Biochemist: The target is an XdhC family protein from Nannocystis: MSRRLSLSTANLAIFTAVTAVLDGVDRRSAALATVIARTGSAPQVIGARLLLHDDGQLRGTVGGGAIEAQVLAACRAVLDDRLPRRIAAHLVRDLGMCCGGSMEVFIEHLEPPRAEAHA

The starting nanobody, numbered sequentially along its chain, is: QVQLVESGGGLAKPGGSLRLSCVATGTISNISNMGWYRQAPGKDRELVAEILRSGRAFYADSVKGRFTISRDDAKNAVYLQMSDLKSEDTAVYYCNIVILKRRGYDYIVYLYWGQGTRVTVSS

Backbone model:
Amino acid sequence: MSRRLSLSTANLAIFTAVTAVLDGVDRRSAALATVIARTGSAPQVIGARLLLHDDGQLRGTVGGGAIEAQVLAACRAVLDDRLPRRIAAHLVRDLGMCCGGSMEVFIEHLEPPRAEAHA
Amino acid sequence: QVQLVESGGGLAKPGGSLRLSCVATGTISNISNMGWYRQAPGKDRELVAEILRSGRAFYADSVKGRFTISRDDAKNAVYLQMSDLKSEDTAVYYCNIVILKRRGYDYIVYLYWGQGTRVTVSS
Repeated sequence: MSRRLSLSTANLAIFTAVTAVLDGVDRRSAALATVIARTGSAPQVIGARLLLHDDGQLRGTVGGGAIEAQVLAACRAVLDDRLPRRIAAHLVRDLGMCCGGSMEVFIEHLEPPRAEAHA
Repeated sequence: QVQLVESGGGLAKPGGSLRLSCVATGTISNISNMGWYRQAPGKDRELVAEILRSGRAFYADSVKGRFTISRDDAKNAVYLQMSDLKSEDTAVYYCNIVILKRRGYDYIVYLYWGQGTRVTVSS
């Protein structure tokens, strides 16, 4: 990890939202995506995160553009089946553009605790 | 190889309706997401609607209540019923499918796009 502390403000809002889901204050489920590796000229840093709620609300970013579209599609699939995934996302080359990059992203499903009381 | 064939675009009046269709052909298995994006002149491409294998759908706020997405897995097809059309809906609409292919512990995300079908809403 060559970059640290530069993510702290961006991640604070995400971790606050994650805590709200896990504490049951927020009753929506969510998919949390975390960049765990990258290669080439990918612009984002390891540890960058986005959080996609089951109503479509998005917090954070993993770099924007076509690579983020791949990550968001995978997040929606995780919201649907609740299975965590490690994915490879690739920068799409355009005509005349050099150098693609790639990211490995871990996506996990977050769900609030059940509201039922114990007997 | 996967190809997407779109149809159903055209000219509509405000308040009118159109139905977009997209059929995926080629070597296809296990389509995860199917959807529609649009791009208006001078703007970035945006998600309009997406439908998952379970039938769960996601919509852009600007089209909620007016557009309905559906899929037919037997035909590898996705449809967008557009109602109460507004001039702001004028754009080229692109069909999209997502295939998540397992590779060991990882998945590779493949996105396939259609060539686009133009929708024009004007009086």

Structural biologist: All structures and binding effects here are predictions rather than measurements, and may be mistaken.

Biochemist: What happens with the nanobody's arginine 56 to tyrosine and valine 109 to leucine?

Structural biologist: The model finds that mutant far less likely to bind. In the parent, Arg56 in CDR2 hydrogen-bonds to the target backbone at Asp54 and Leu79, while Val109 in CDR3 rests against the target's Gln70 and Ile87. The mutant has no reliable placement, and either replacement could be responsible.

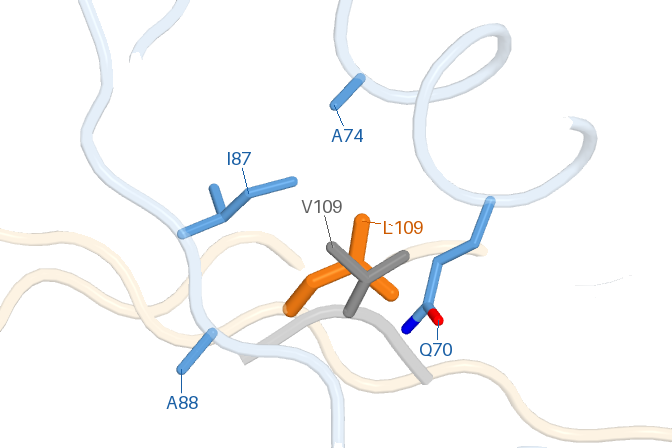
Valine 109 to leucine near Gln70 and Ile87, with the old side chain gray, the new one orange and target residues blue. Throughout, dashed lines are the polar contacts of just the one model drawn; only those that persist from model to model count as bonds in the text.

Biochemist: How about phenylalanine 58 to leucine with leucine 111 to arginine?

Structural biologist: Predicted binding is about as likely as before, so the parent stays. Phe58 in CDR2 packs against the target's Arg76 and Leu79, whereas the smaller leucine only grazes Asp54 and Arg76. In CDR3, Arg111 keeps leucine's contact with the target's Gln70.

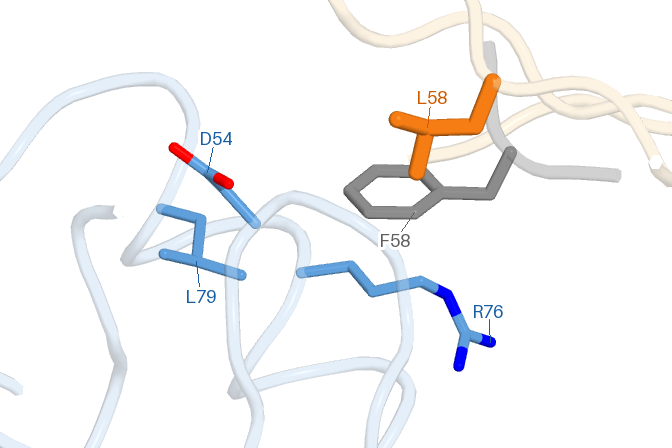
Phenylalanine 58 to leucine, with the target's Asp54, Arg76 and Leu79.

Biochemist: And asparagine 33 to glutamine with tyrosine 105 to serine?

Structural biologist: By the model, this mutant is more likely to bind, and it becomes the parent. In CDR1, the longer Gln33 keeps the hydrogen bond to the target's Ala73 backbone and adds packing there. In CDR3, Ser105 hydrogen-bonds to the target's Arg86, which tyrosine only brushes. Either could help, although CDR2 loses some contacts.

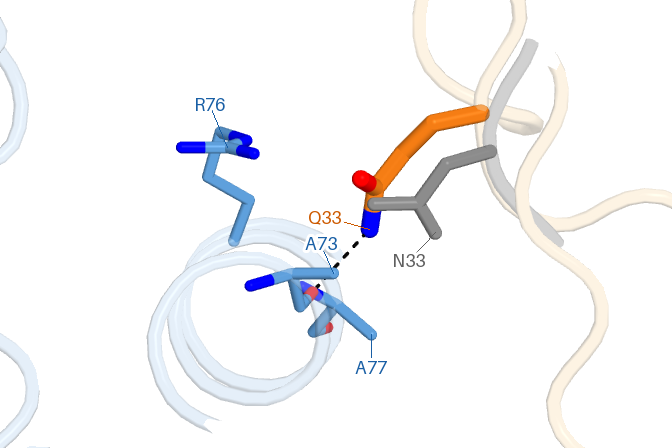
Asparagine 33 to glutamine, with the target's Ala73, Arg76 and Ala77.

Biochemist: What of the nanobody's leucine 52 to lysine and arginine 56 to tyrosine?

Structural biologist: The predicted chance of binding falls sharply. In this parent, Leu52 in CDR2 leans on the target's Asp80, and Arg56 only skims Asp54 and Asp80. Lysine might seem a natural partner for aspartate, yet no convincing complex emerges.

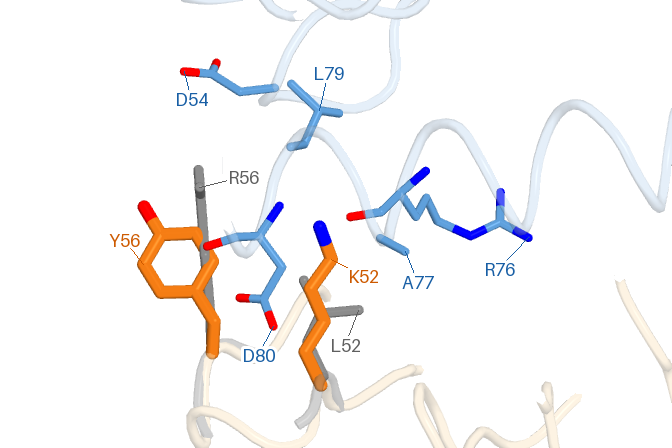
Leucine 52 to lysine and arginine 56 to tyrosine, overlaid on the parent's pose near the target's Asp54 and Asp80.

Biochemist: Suppose leucine 52 to lysine comes with leucine 100 to tyrosine?

Structural biologist: That is also much less likely to bind, the model says. The parent's Leu100 in CDR3 lies against the target's Ala74 and Arg85. The mutant's position is uncertain, and with Lys52 present I cannot judge the tyrosine separately.

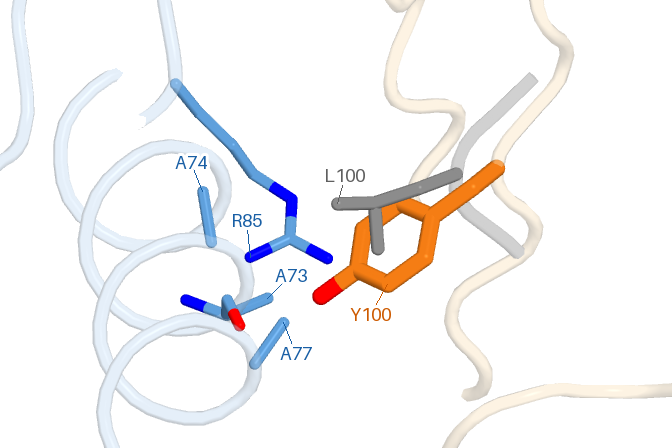
Leucine 100 to tyrosine, with the target's Ala74, Ala77 and Arg85.

Biochemist: What about tyrosine 107 to glutamine and valine 109 to proline?

Structural biologist: Binding becomes far less likely in the model, with no dependable pose. The parent's Tyr107 packs on the target's Arg85 and pairs backbone to backbone with Arg86 and Ala88. Glutamine removes the ring, and proline, which lacks a backbone NH, may disrupt the neighbouring strand pairing.

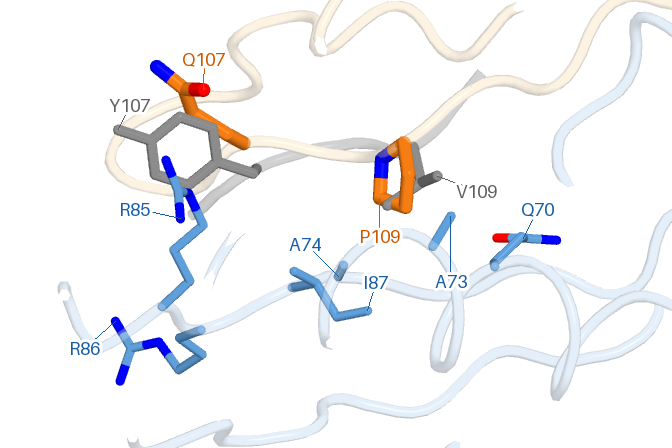
Tyrosine 107 to glutamine and valine 109 to proline, overlaid on the parent's pose near the target's Arg85, Arg86 and Ile87.

Biochemist: And leucine 52 to lysine with phenylalanine 58 to isoleucine?

Structural biologist: The model rates it far less likely to bind and cannot place it with confidence. Phe58 makes only a glancing contact with the target's Asp54 in this parent. Suspicion falls on the recurring Lys52, perhaps because its charge is costly to bury, though it never appears alone.

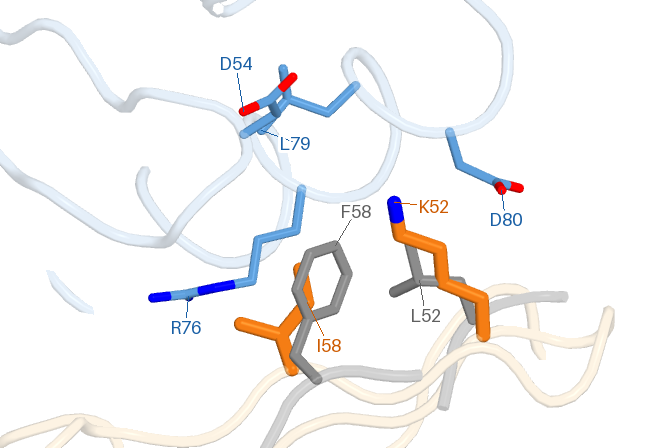
Leucine 52 to lysine and phenylalanine 58 to isoleucine, with the target's Asp54, Arg76 and Asp80.

Biochemist: How does arginine 103 to asparagine fare with valine 109 to leucine?

Structural biologist: It is much less likely to bind, by the model, and has no settled pose. Arg103 in CDR3 makes no lasting target contact, which points toward Leu109. The space by the target's Gln70 and Ile87 may suit only a compact side chain.

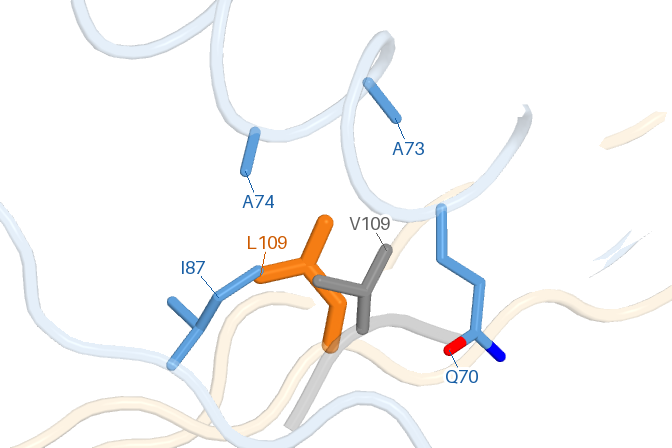
Valine 109 to leucine, with the target's Gln70, Ala74 and Ile87.

Biochemist: What comes of leucine 100 to phenylalanine and aspartate 106 to isoleucine?

Structural biologist: The modelled likelihood of binding rises, making this the parent. Phe100 keeps the target's Ala74 and trades Arg85 for Ala77, lying against small helix residues. Asp106 in CDR3 forms a salt bridge with the target's Arg86 but sits near the like-charged Glu104. Isoleucine gives up the bridge, removes that repulsion and packs against Arg86, Ile87, Ala88 and Glu104. The gain could come from either replacement.

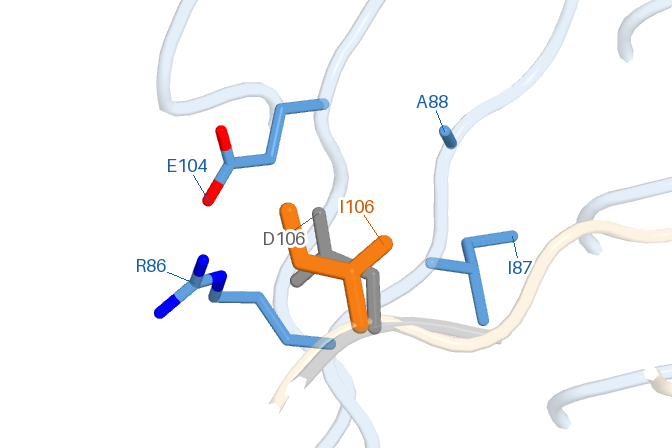
Aspartate 106 to isoleucine, with the target's Arg86, Ile87, Ala88 and Glu104.

Biochemist: And valine 98 to aspartate with phenylalanine 100 to methionine?

Structural biologist: That mutant is predicted to be less likely to bind. Asp98 in CDR3 keeps valine's contact with the target's Ala73 and gains a salt bridge to Arg76, but the nanobody's Tyr37 and Glu50 lose contacts with that arginine. Met100 swaps the target's Ala77 for Arg85. The new bridge apparently does not repay the losses.

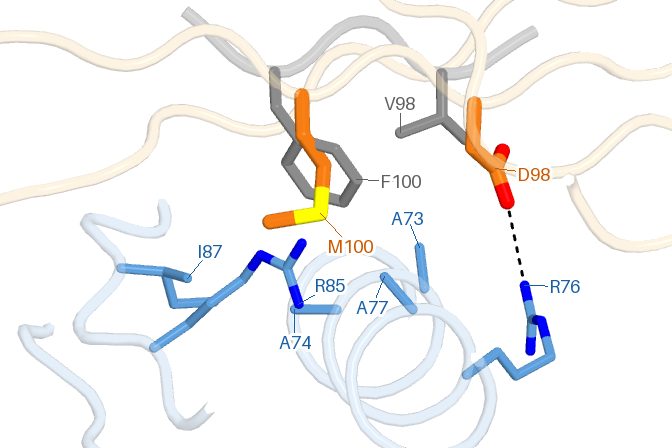
Valine 98 to aspartate and phenylalanine 100 to methionine, with the target's Ala73, Ala77 and Arg76.

Biochemist: What about phenylalanine 58 to tryptophan and leucine 111 to methionine?

Structural biologist: Binding is more likely by the model, and both carry forward in a new parent. Trp58 keeps the target's Arg76 and Leu79 and also reaches its Leu52, Asp54 and Gly56. Met111 touches the target's Ala69 and Gln70, just as leucine does. The broader ring is the plausible contributor, though it is not isolated.

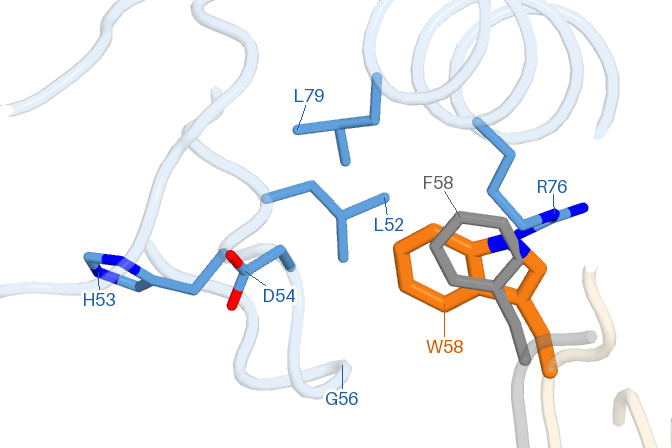
Phenylalanine 58 to tryptophan, with the target's Leu52, Asp54, Gly56, Arg76 and Leu79.

Biochemist: And serine 54 to lysine with tyrosine 107 to phenylalanine?

Structural biologist: The predicted odds of binding hardly move, so the parent stays. Lys54 in CDR2 loses serine's hydrogen bond to the target's Asp80. Phe107 retains the backbone pairing and packs on the target's Arg85, suggesting that the hydroxyl is dispensable.

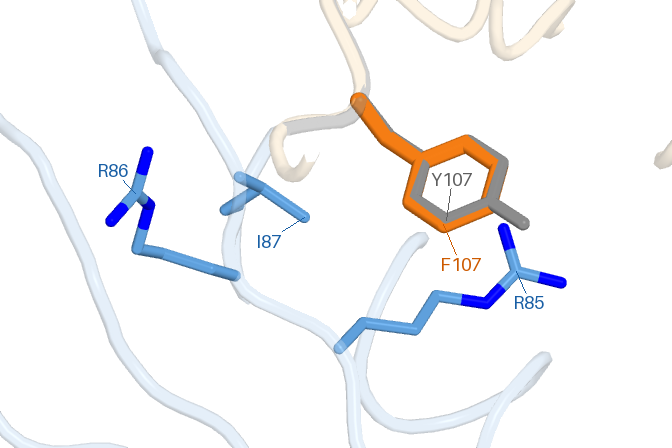
Tyrosine 107 to phenylalanine, with the target's Arg85, Arg86 and Ile87.

Biochemist: How about arginine 56 to lysine and serine 105 to tryptophan?

Structural biologist: It is about as likely to bind as the parent, by the model, and is not kept. Lys56 loses arginine's hydrogen bonds to the target's Asp54 and Leu79 backbone, and Trp105 loses serine's to Arg86. The contacts do not explain why this costs so little.

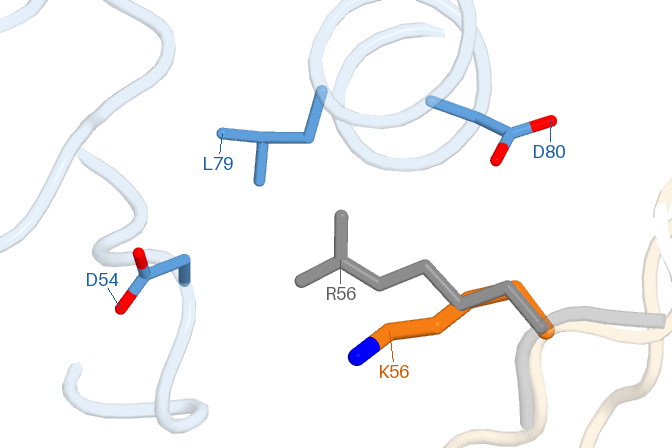
Arginine 56 to lysine, with the target's Asp54, Leu79 and Asp80.

Biochemist: What of isoleucine 106 to tyrosine and isoleucine 108 to valine?

Structural biologist: The model sees no real change in the chance of binding, and the parent remains. Tyr106 still covers the target's Arg86 and Ala88, though not Ile87 or Glu104. Either residue at 108 in CDR3 only grazes the target's Ala88 and His90.

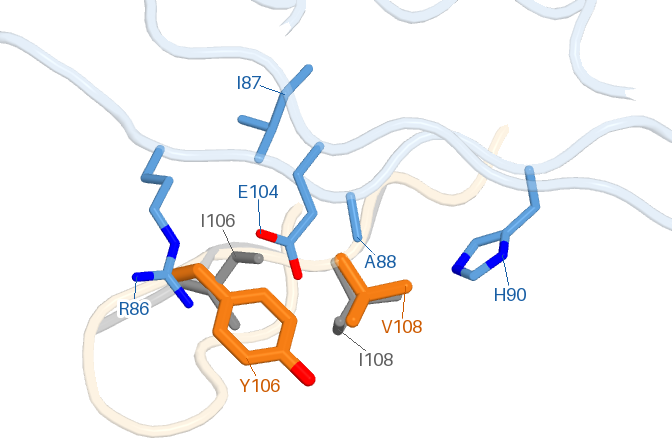
Isoleucine 106 to tyrosine and isoleucine 108 to valine, with the target's Arg86, Ala88 and His90.

Biochemist: And the nanobody's leucine 52 to isoleucine with arginine 56 to phenylalanine?

Structural biologist: This one is less likely to bind, according to the model. Ile52 keeps the target's Asp80 and adds Arg76, but the ring of Phe56 cannot supply arginine's hydrogen bonds, and Trp58 loses the target's Leu52. Since Lys56 also lacks those bonds, losing a positive charge near the target's aspartates may matter more.

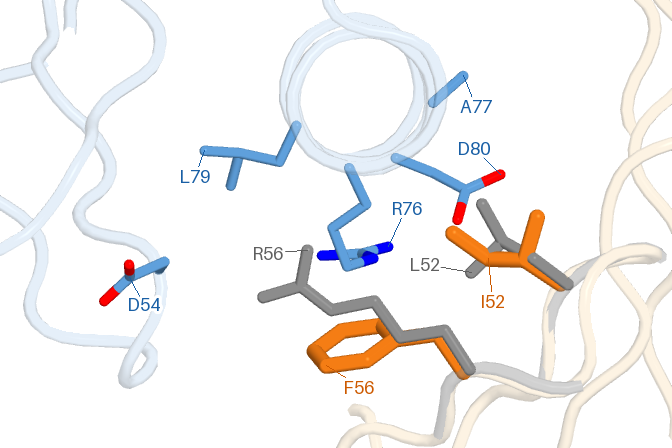
Leucine 52 to isoleucine and arginine 56 to phenylalanine, with the target's Asp54, Arg76 and Asp80.

Biochemist: Which design is best overall?

Structural biologist: The parent carrying Gln33, Trp58, Phe100, Ser105, Ile106 and Met111. It has a confidently predicted interface and, by the model, is far more likely to bind than the start: QVQLVESGGGLAKPGGSLRLSCVATGTISNISQMGWYRQAPGKDRELVAEILRSGRAWYADSVKGRFTISRDDAKNAVYLQMSDLKSEDTAVYYCNIVIFKRRGSIYIVYMYWGQGTRVTVSS

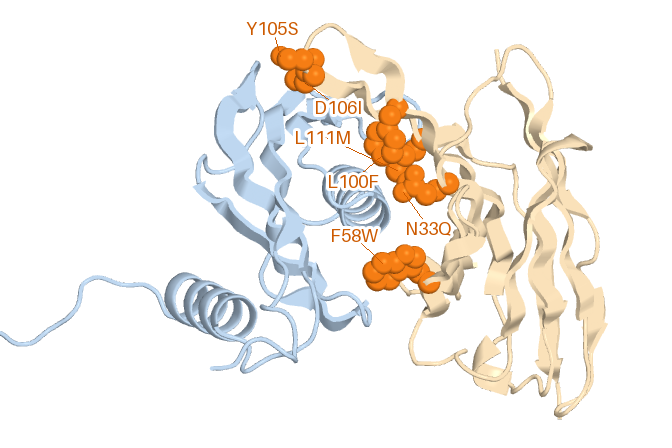
The final complex, with the target pale blue, the nanobody pale orange and side chains that differ from the start as orange spheres.

Biochemist: What does this target want from a binder?

Structural biologist: The predictions favor covering its helix from Ala69 to Asp80 while pairing with its strand at Arg86 and Ala88. Along the helix, the nanobody offers Gln33 and Val98 to Ala73, an aromatic ring at 100 to Ala74 and Ala77, Glu50 as a salt-bridge partner for Arg76, Leu52 to Asp80, and a broad ring at 58 to Arg76 and Leu79. Along the strand, they favor an uncharged, bulky residue at 106, an aromatic at 107 and compact valine at 109. Position 56 seems to prefer a positive charge, while 54, 105, 108 and 111 tolerate some variety.

With the caveat that every replacement comes paired, the predictions argue against lysine at 52, aromatics at 56, aspartate at 98, and leucine or proline at 109.